Interviewer: The target is a RelE/ParE family toxin from a type II toxin-antitoxin system of Limosilactobacillus fermentum, and the binder is a nanobody.

Target sequence: MEIILEKTTKPFFKKHAGSQALAKERIGAILEREQATGLTKVKLALRQPVAGRPCFELRCNLAKLGSVRVAFILDGQVARIWFISTSLQKATFTSEVSRVLREVSK

Starting design: QLQLQESGPGLVKPSETLSLTCTVSGGSVSDVDYAWGWIRQPPGKGLEWIGHIFSGGYKVYNPSLENRVTISVDTSKNQFSLKLSSVTAADTAVYYCARTSLSSDRPPTLADLYRGQGTLVTVSS

How does this design sit?

Designer: Numbering runs sequentially along each chain, not by an antibody scheme. In CDR2, F54, Y58 and V60 cover a hydrophobic patch formed by target L39, P54, F56 and L74, while framework W49 and P63 rest against target Q35. In CDR1, D33 forms a salt bridge with target R47. CDR3 follows a target loop, with backbone hydrogen bonds from P108 to target T40 and from L102 to target L44. All structures and outcomes here are computed predictions, not measurements.

Interviewer: Each variant is compared with the best design so far, the reference. How does P108V alter the interaction?

Designer: It is predicted to be greatly enhanced. Valine keeps the backbone hydrogen bond to target T40 and adds packing against it, while binder S101 and S104 gain backbone hydrogen bonds to target K43. Removing proline's constraint may let CDR3 settle along the target loop. This variant becomes the reference.

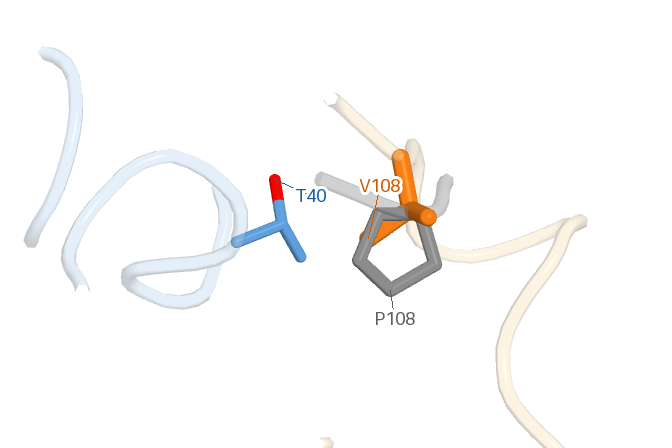
P108V beside target T40, with the old side chain gray, the new one orange and target residues blue. In every panel, a dashed line is a polar contact in that particular model; some don't hold up in repeat predictions, and the text doesn't count them.

Interviewer: True or false: V60I would favor binding.

Designer: False; predicted binding is about the same. The longer CDR2 side chain reaches target F56 as well as L39, but binder Y58 loses its packing on target L74, perhaps cancelling the gain. V60 stays.

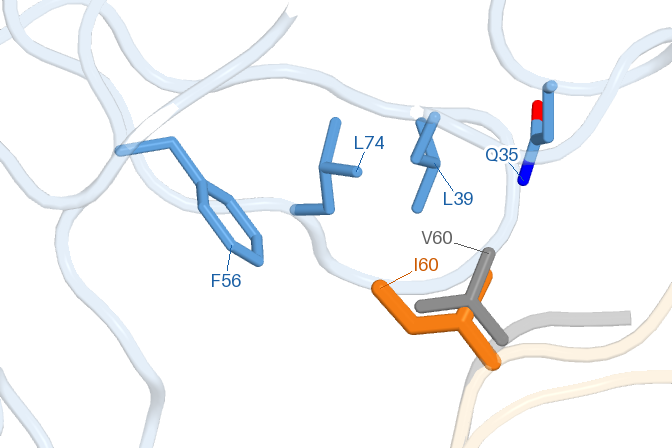
V60I with target Q35, L39, F56 and L74.

Interviewer: Does the T109N variant bind less tightly than the reference?

Designer: No, modelled binding is roughly equal. This CDR3 threonine only grazes target T40, and asparagine only grazes T40 and K41, so neither polar side chain seems to contribute much. T109 stays.

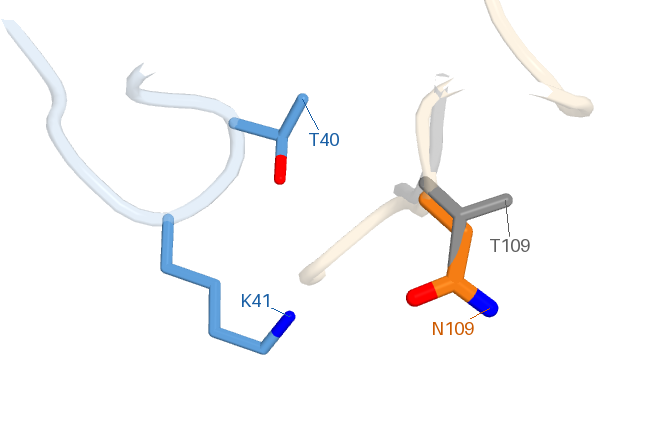
T109N with target T40 and K41.

Interviewer: Rate Y58G as a mutation.

Designer: Very harmful, by the prediction. In the reference, this CDR2 tyrosine lies against target R53, P54 and L74 and hydrogen bonds to the L74 backbone. Glycine has neither ring nor hydroxyl, and the binder can no longer be placed reliably. That suggests Y58 is an anchor, and it is kept.

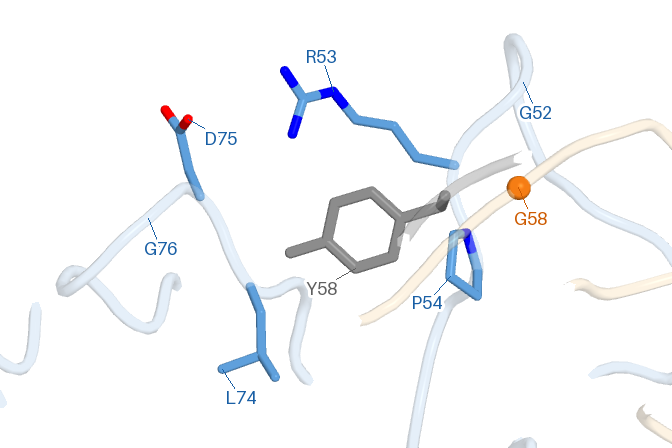
Y58G with target residues including R53, P54 and L74.

Interviewer: How do D33F and D105I together alter the interaction?

Designer: It is predicted to be diminished. F33 packs against target L44 and R47 but gives up the salt bridge. I105 removes a negative charge near target E57 yet finds no lasting contact, and binder S101 loses its bond to target K43. The lost charge pair may outweigh the new packing, but neither mutation is isolated here. Both are dropped.

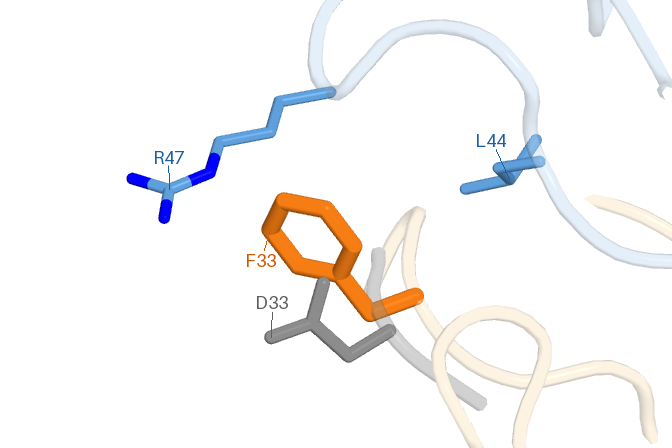
D33F with target L44 and R47.

Interviewer: True or false: L102Q with R106D would favor binding.

Designer: False; the pair is expected to disfavor it strongly. Glutamine still hydrogen bonds to the backbone of target L44, but the backbone-to-backbone pairing goes and its packing shifts to target K43. D106 loses arginine's glancing contact with that lysine. Binder D105 gains a salt bridge to target R69, but CDR2 loses packing on target P54 and L74. Either mutation could be responsible, and neither is kept.

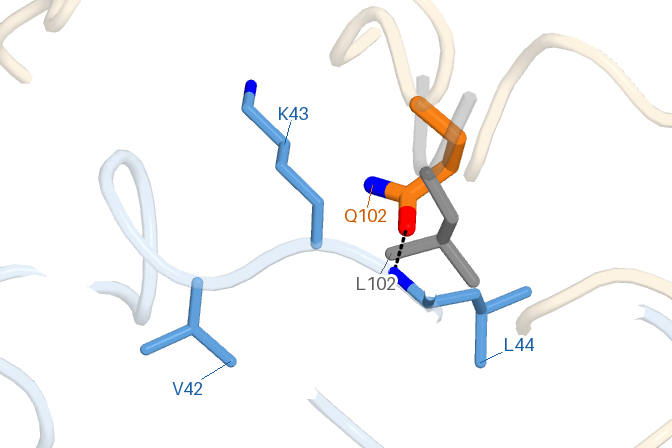
L102Q with target V42, K43 and L44.

Interviewer: Does the L102I variant bind less tightly?

Designer: Yes, far less tightly in the prediction. Isoleucine retains both the backbone pairing and the packing with target L44, so the contacts don't explain it. Branching closer to the backbone may fit poorly here. L102 stays.

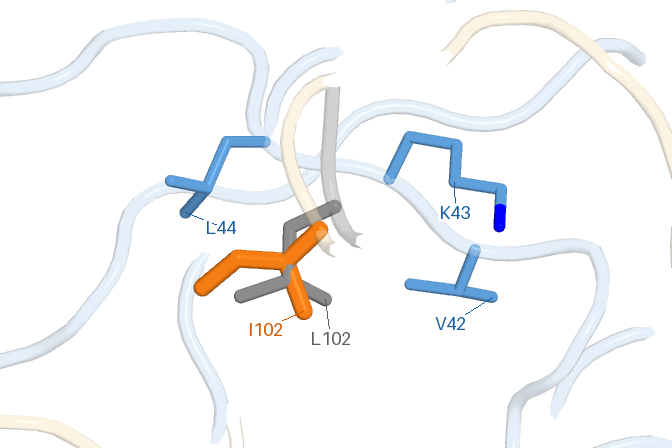
L102I with target V42, K43 and L44.

Interviewer: How would you rate T100R?

Designer: Most likely harmful to binding, as computed. Threonine has no stable target contact, whereas arginine hydrogen bonds to the backbone of target G38, L39 and V42 and lies against L39 and T40. Binder D105 also gains a salt bridge to target K43. However, binder S101 and S104 both lose their backbone bonds to that lysine, which may matter more than the additions. T100 stays.

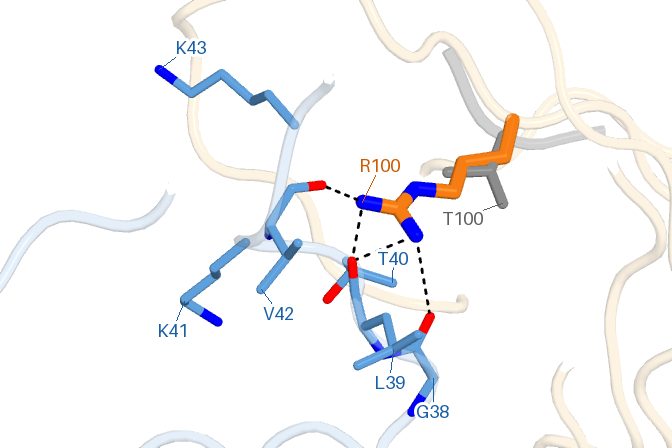
T100R along the target stretch from G38 to K43.

Interviewer: What do D105G and R106K do to the interaction?

Designer: They leave it essentially unaltered in the model. Glycine removes the like charge near target E57, and both new CDR3 residues merely brush target K43. Binder P107 and L113 pick up packing on target K41 and T40, respectively, without evident benefit. The reference stands.

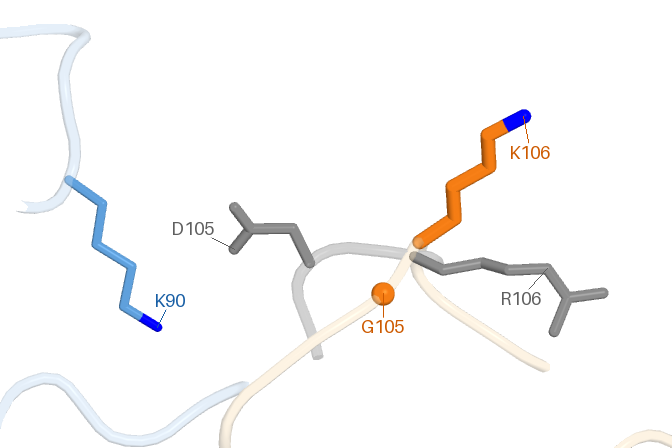
D105G and R106K with target K90.

Interviewer: True or false: L110T would favor binding.

Designer: False; it is predicted to disfavor binding. This CDR3 leucine skims target T37, G38 and T40, while the shorter, more polar threonine holds no contact. Binder S104 also loses its bond to target K43, so leucine may help position the loop. It stays.

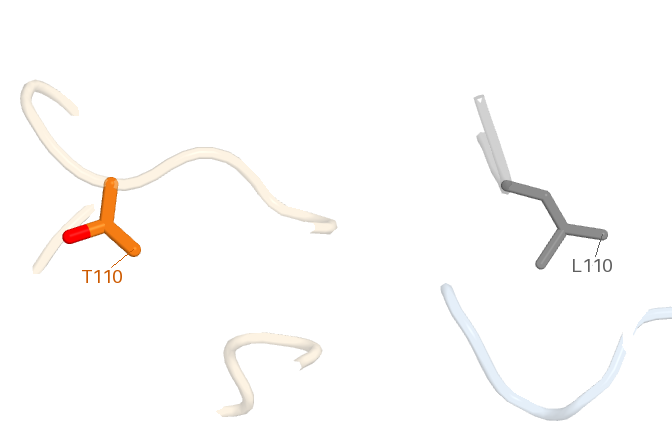
L110T, with the old binder laid onto the new pose and no target residue close enough to draw.

Interviewer: Does the L113S variant bind less tightly?

Designer: No, predicted binding is roughly equal. Neither residue at this CDR3 position steadily engages the target, and a new salt bridge from binder D105 to target R69 brings no clear advantage. L113 stays.

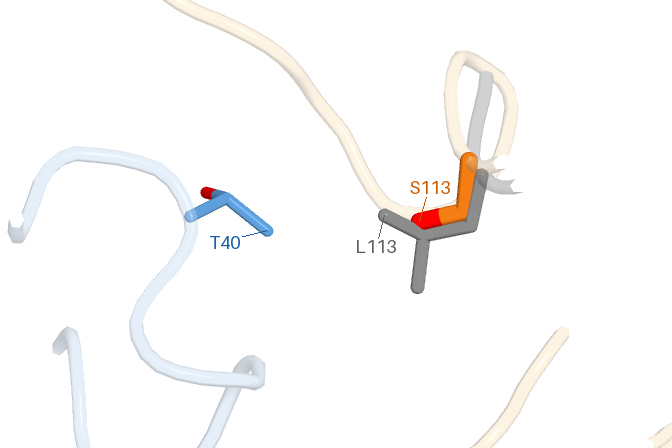
L113S with target T40.

Interviewer: Rate F54Y.

Designer: Beneficial, according to the prediction. The CDR2 ring still sits against target P54 and F56. It leaves target L39, which binder H52 now covers. The added hydroxyl makes no evident hydrogen bond to the target, so the gain may come from rearranged packing. The reference now carries P108V and F54Y.

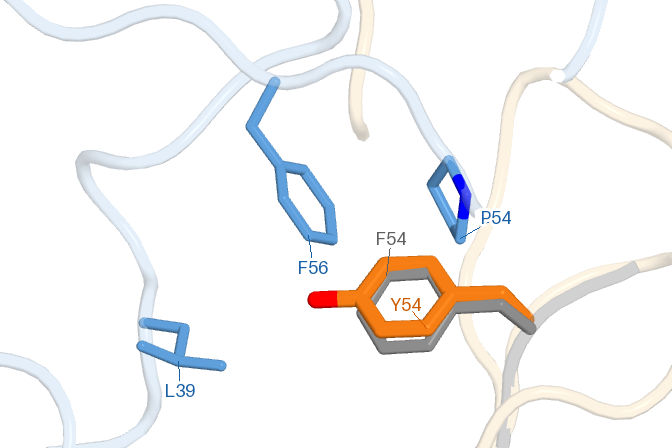
F54Y with target L39, P54 and F56.

Interviewer: How does L102F alter the interaction?

Designer: It is predicted to be greatly diminished. Phenylalanine still touches target L44 but loses the backbone pairing. Binder W49, S101 and L110 lose contacts with target L39, K43 and T37, respectively, although binder D105 gains a salt bridge to K43. The ring is probably too bulky to seat here, and L102 stays.

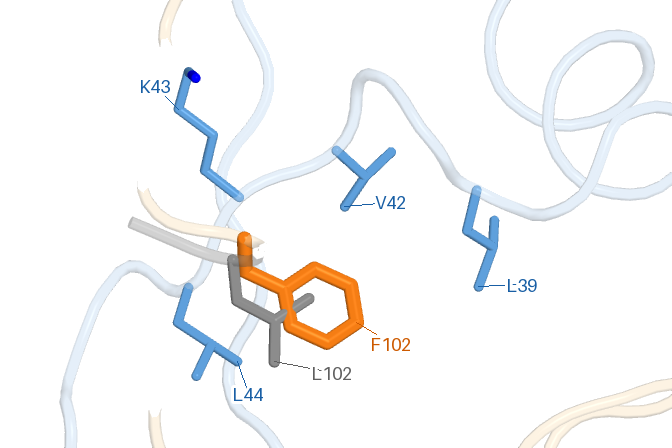
L102F with target L39, V42, K43 and L44.

Interviewer: True or false: D33R would favor binding.

Designer: False; computed binding is far weaker. The salt bridge to target R47 disappears, as does binder V32's packing on that arginine. A positive residue now stands where an acid complemented the target's charge, so repulsion is plausible. D33 stays.

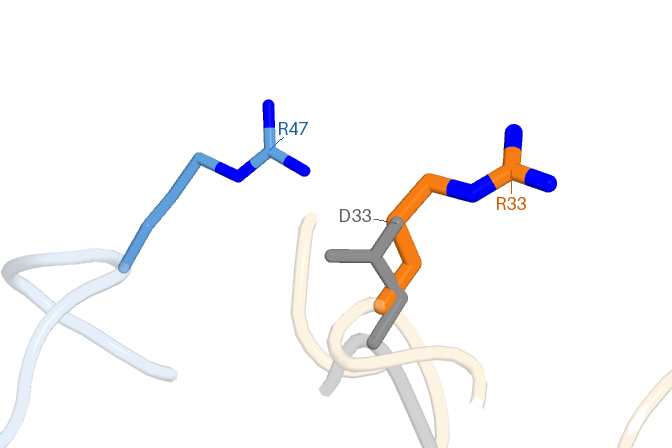
D33R with target R47.

Interviewer: Does the variant with S101G and S104F bind less tightly?

Designer: Yes, it is expected to bind far less tightly. Both serines make backbone hydrogen bonds to target K43, and this variant has no dependable binding position. Glycine might loosen CDR3 and phenylalanine might crowd it, but their effects can't be separated. Neither is kept.

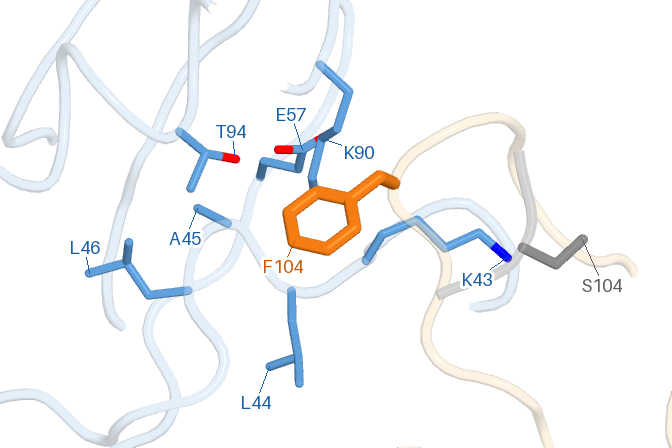
S104F, with the variant laid onto the earlier design's pose, among target residues including K43, L44, E57 and K90.

Interviewer: Rate V60I now that the binder has Y54.

Designer: Most likely neutral, as modelled. Isoleucine again adds target F56 to its contact with L39, while this time binder L110 loses packing on target T37. The extra carbon seems tolerated without being useful, so V60 stays.

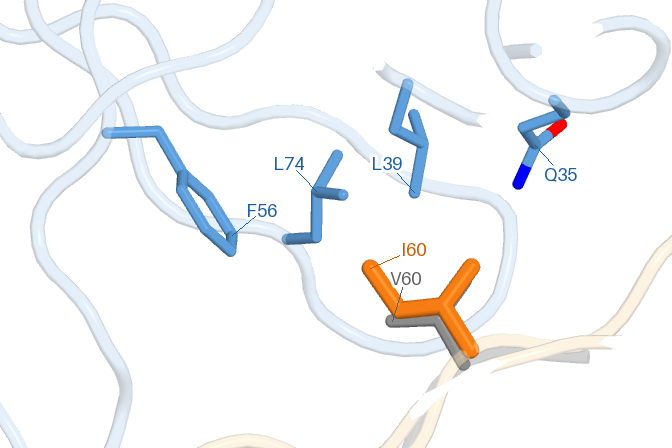
V60I with target Q35, L39, F56 and L74.

Interviewer: What does Y54Q do to the interaction?

Designer: It sharply diminishes it in the prediction. Glutamine still reaches target P54 and F56, but a flexible amide probably complements those rings less well than an aromatic face. Binder Y58 also shifts its packing and hydrogen bond from target L74 to G52, and binder V32 leaves target R47. Y54 stays.

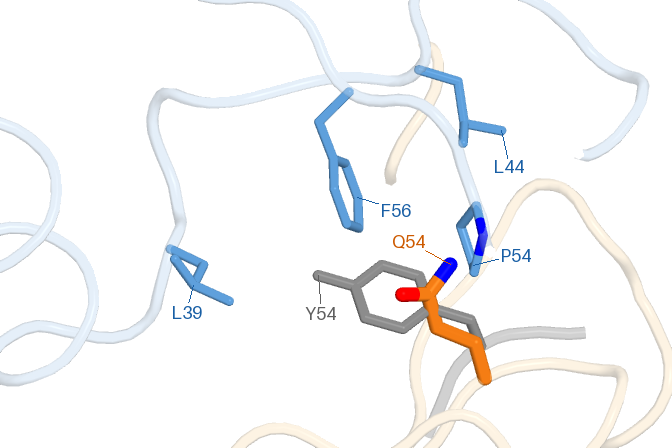
Y54Q with target L39, L44, P54 and F56.

Interviewer: True or false: S103I would favor binding.

Designer: False; predicted binding is essentially unaffected. This CDR3 serine has no persistent target contact, and isoleucine only grazes target K43 and R47, apparently too lightly to matter. The reference stands.

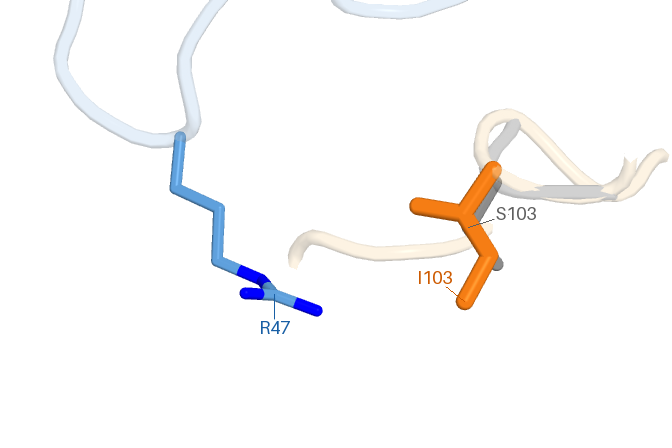
S103I with target R47.

Interviewer: Does the variant combining S101D and S103I bind less tightly?

Designer: No, it is predicted to bind more tightly. D101 keeps the backbone hydrogen bond to target K43, and I103 now rests against target L44 and R47. Since S103I alone is neutral, S101D appears to matter, either by itself or by helping isoleucine seat. An acid may suit this basic loop, though no new salt bridge from it is evident. Both mutations are kept.

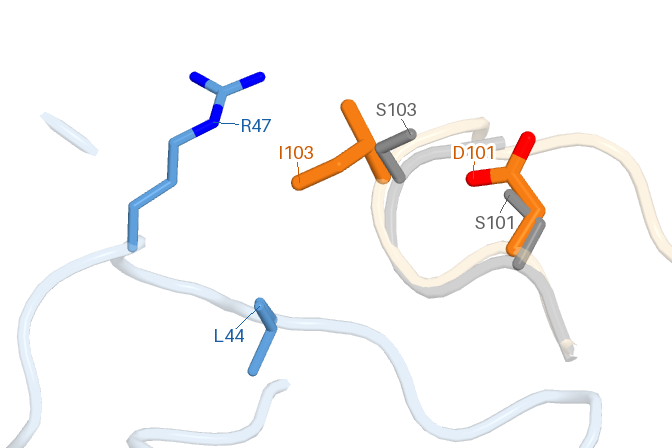
S101D and S103I with target L44 and R47.

Interviewer: Which design is best overall?

Designer: The one carrying P108V, F54Y, S101D and S103I. Its predicted binding is far better than the starting design's, and its interface is modelled with confidence.

Final sequence: QLQLQESGPGLVKPSETLSLTCTVSGGSVSDVDYAWGWIRQPPGKGLEWIGHIYSGGYKVYNPSLENRVTISVDTSKNQFSLKLSSVTAADTAVYYCARTDLISDRPVTLADLYRGQGTLVTVSS

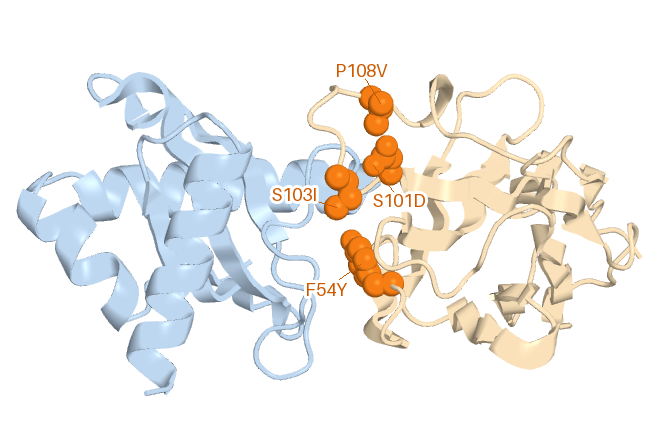
The whole final complex, with the target pale blue, the binder pale orange and side chains that differ from the start as orange spheres.

Interviewer: What does this target want from a binder?

Designer: The predictions favor a CDR3 whose backbone bonds to target T40, K43 and L44. That goes with valine rather than proline at binder position 108, leucine at 102 and 110, and aspartate at 101 paired with isoleucine at 103. In CDR2 they favor tyrosines at 54 and 58, covering target P54, F56 and L74, and in CDR1 an aspartate at 33 facing target R47.

They disfavor removing those aromatic rings, reversing the charge at binder position 33, or reshaping L102, even to isoleucine. The mutations at binder positions 60, 109 and 113 make little difference. Extra contacts, like those of arginine at 100, are best avoided when they come at the cost of CDR3's backbone bonds to target K43.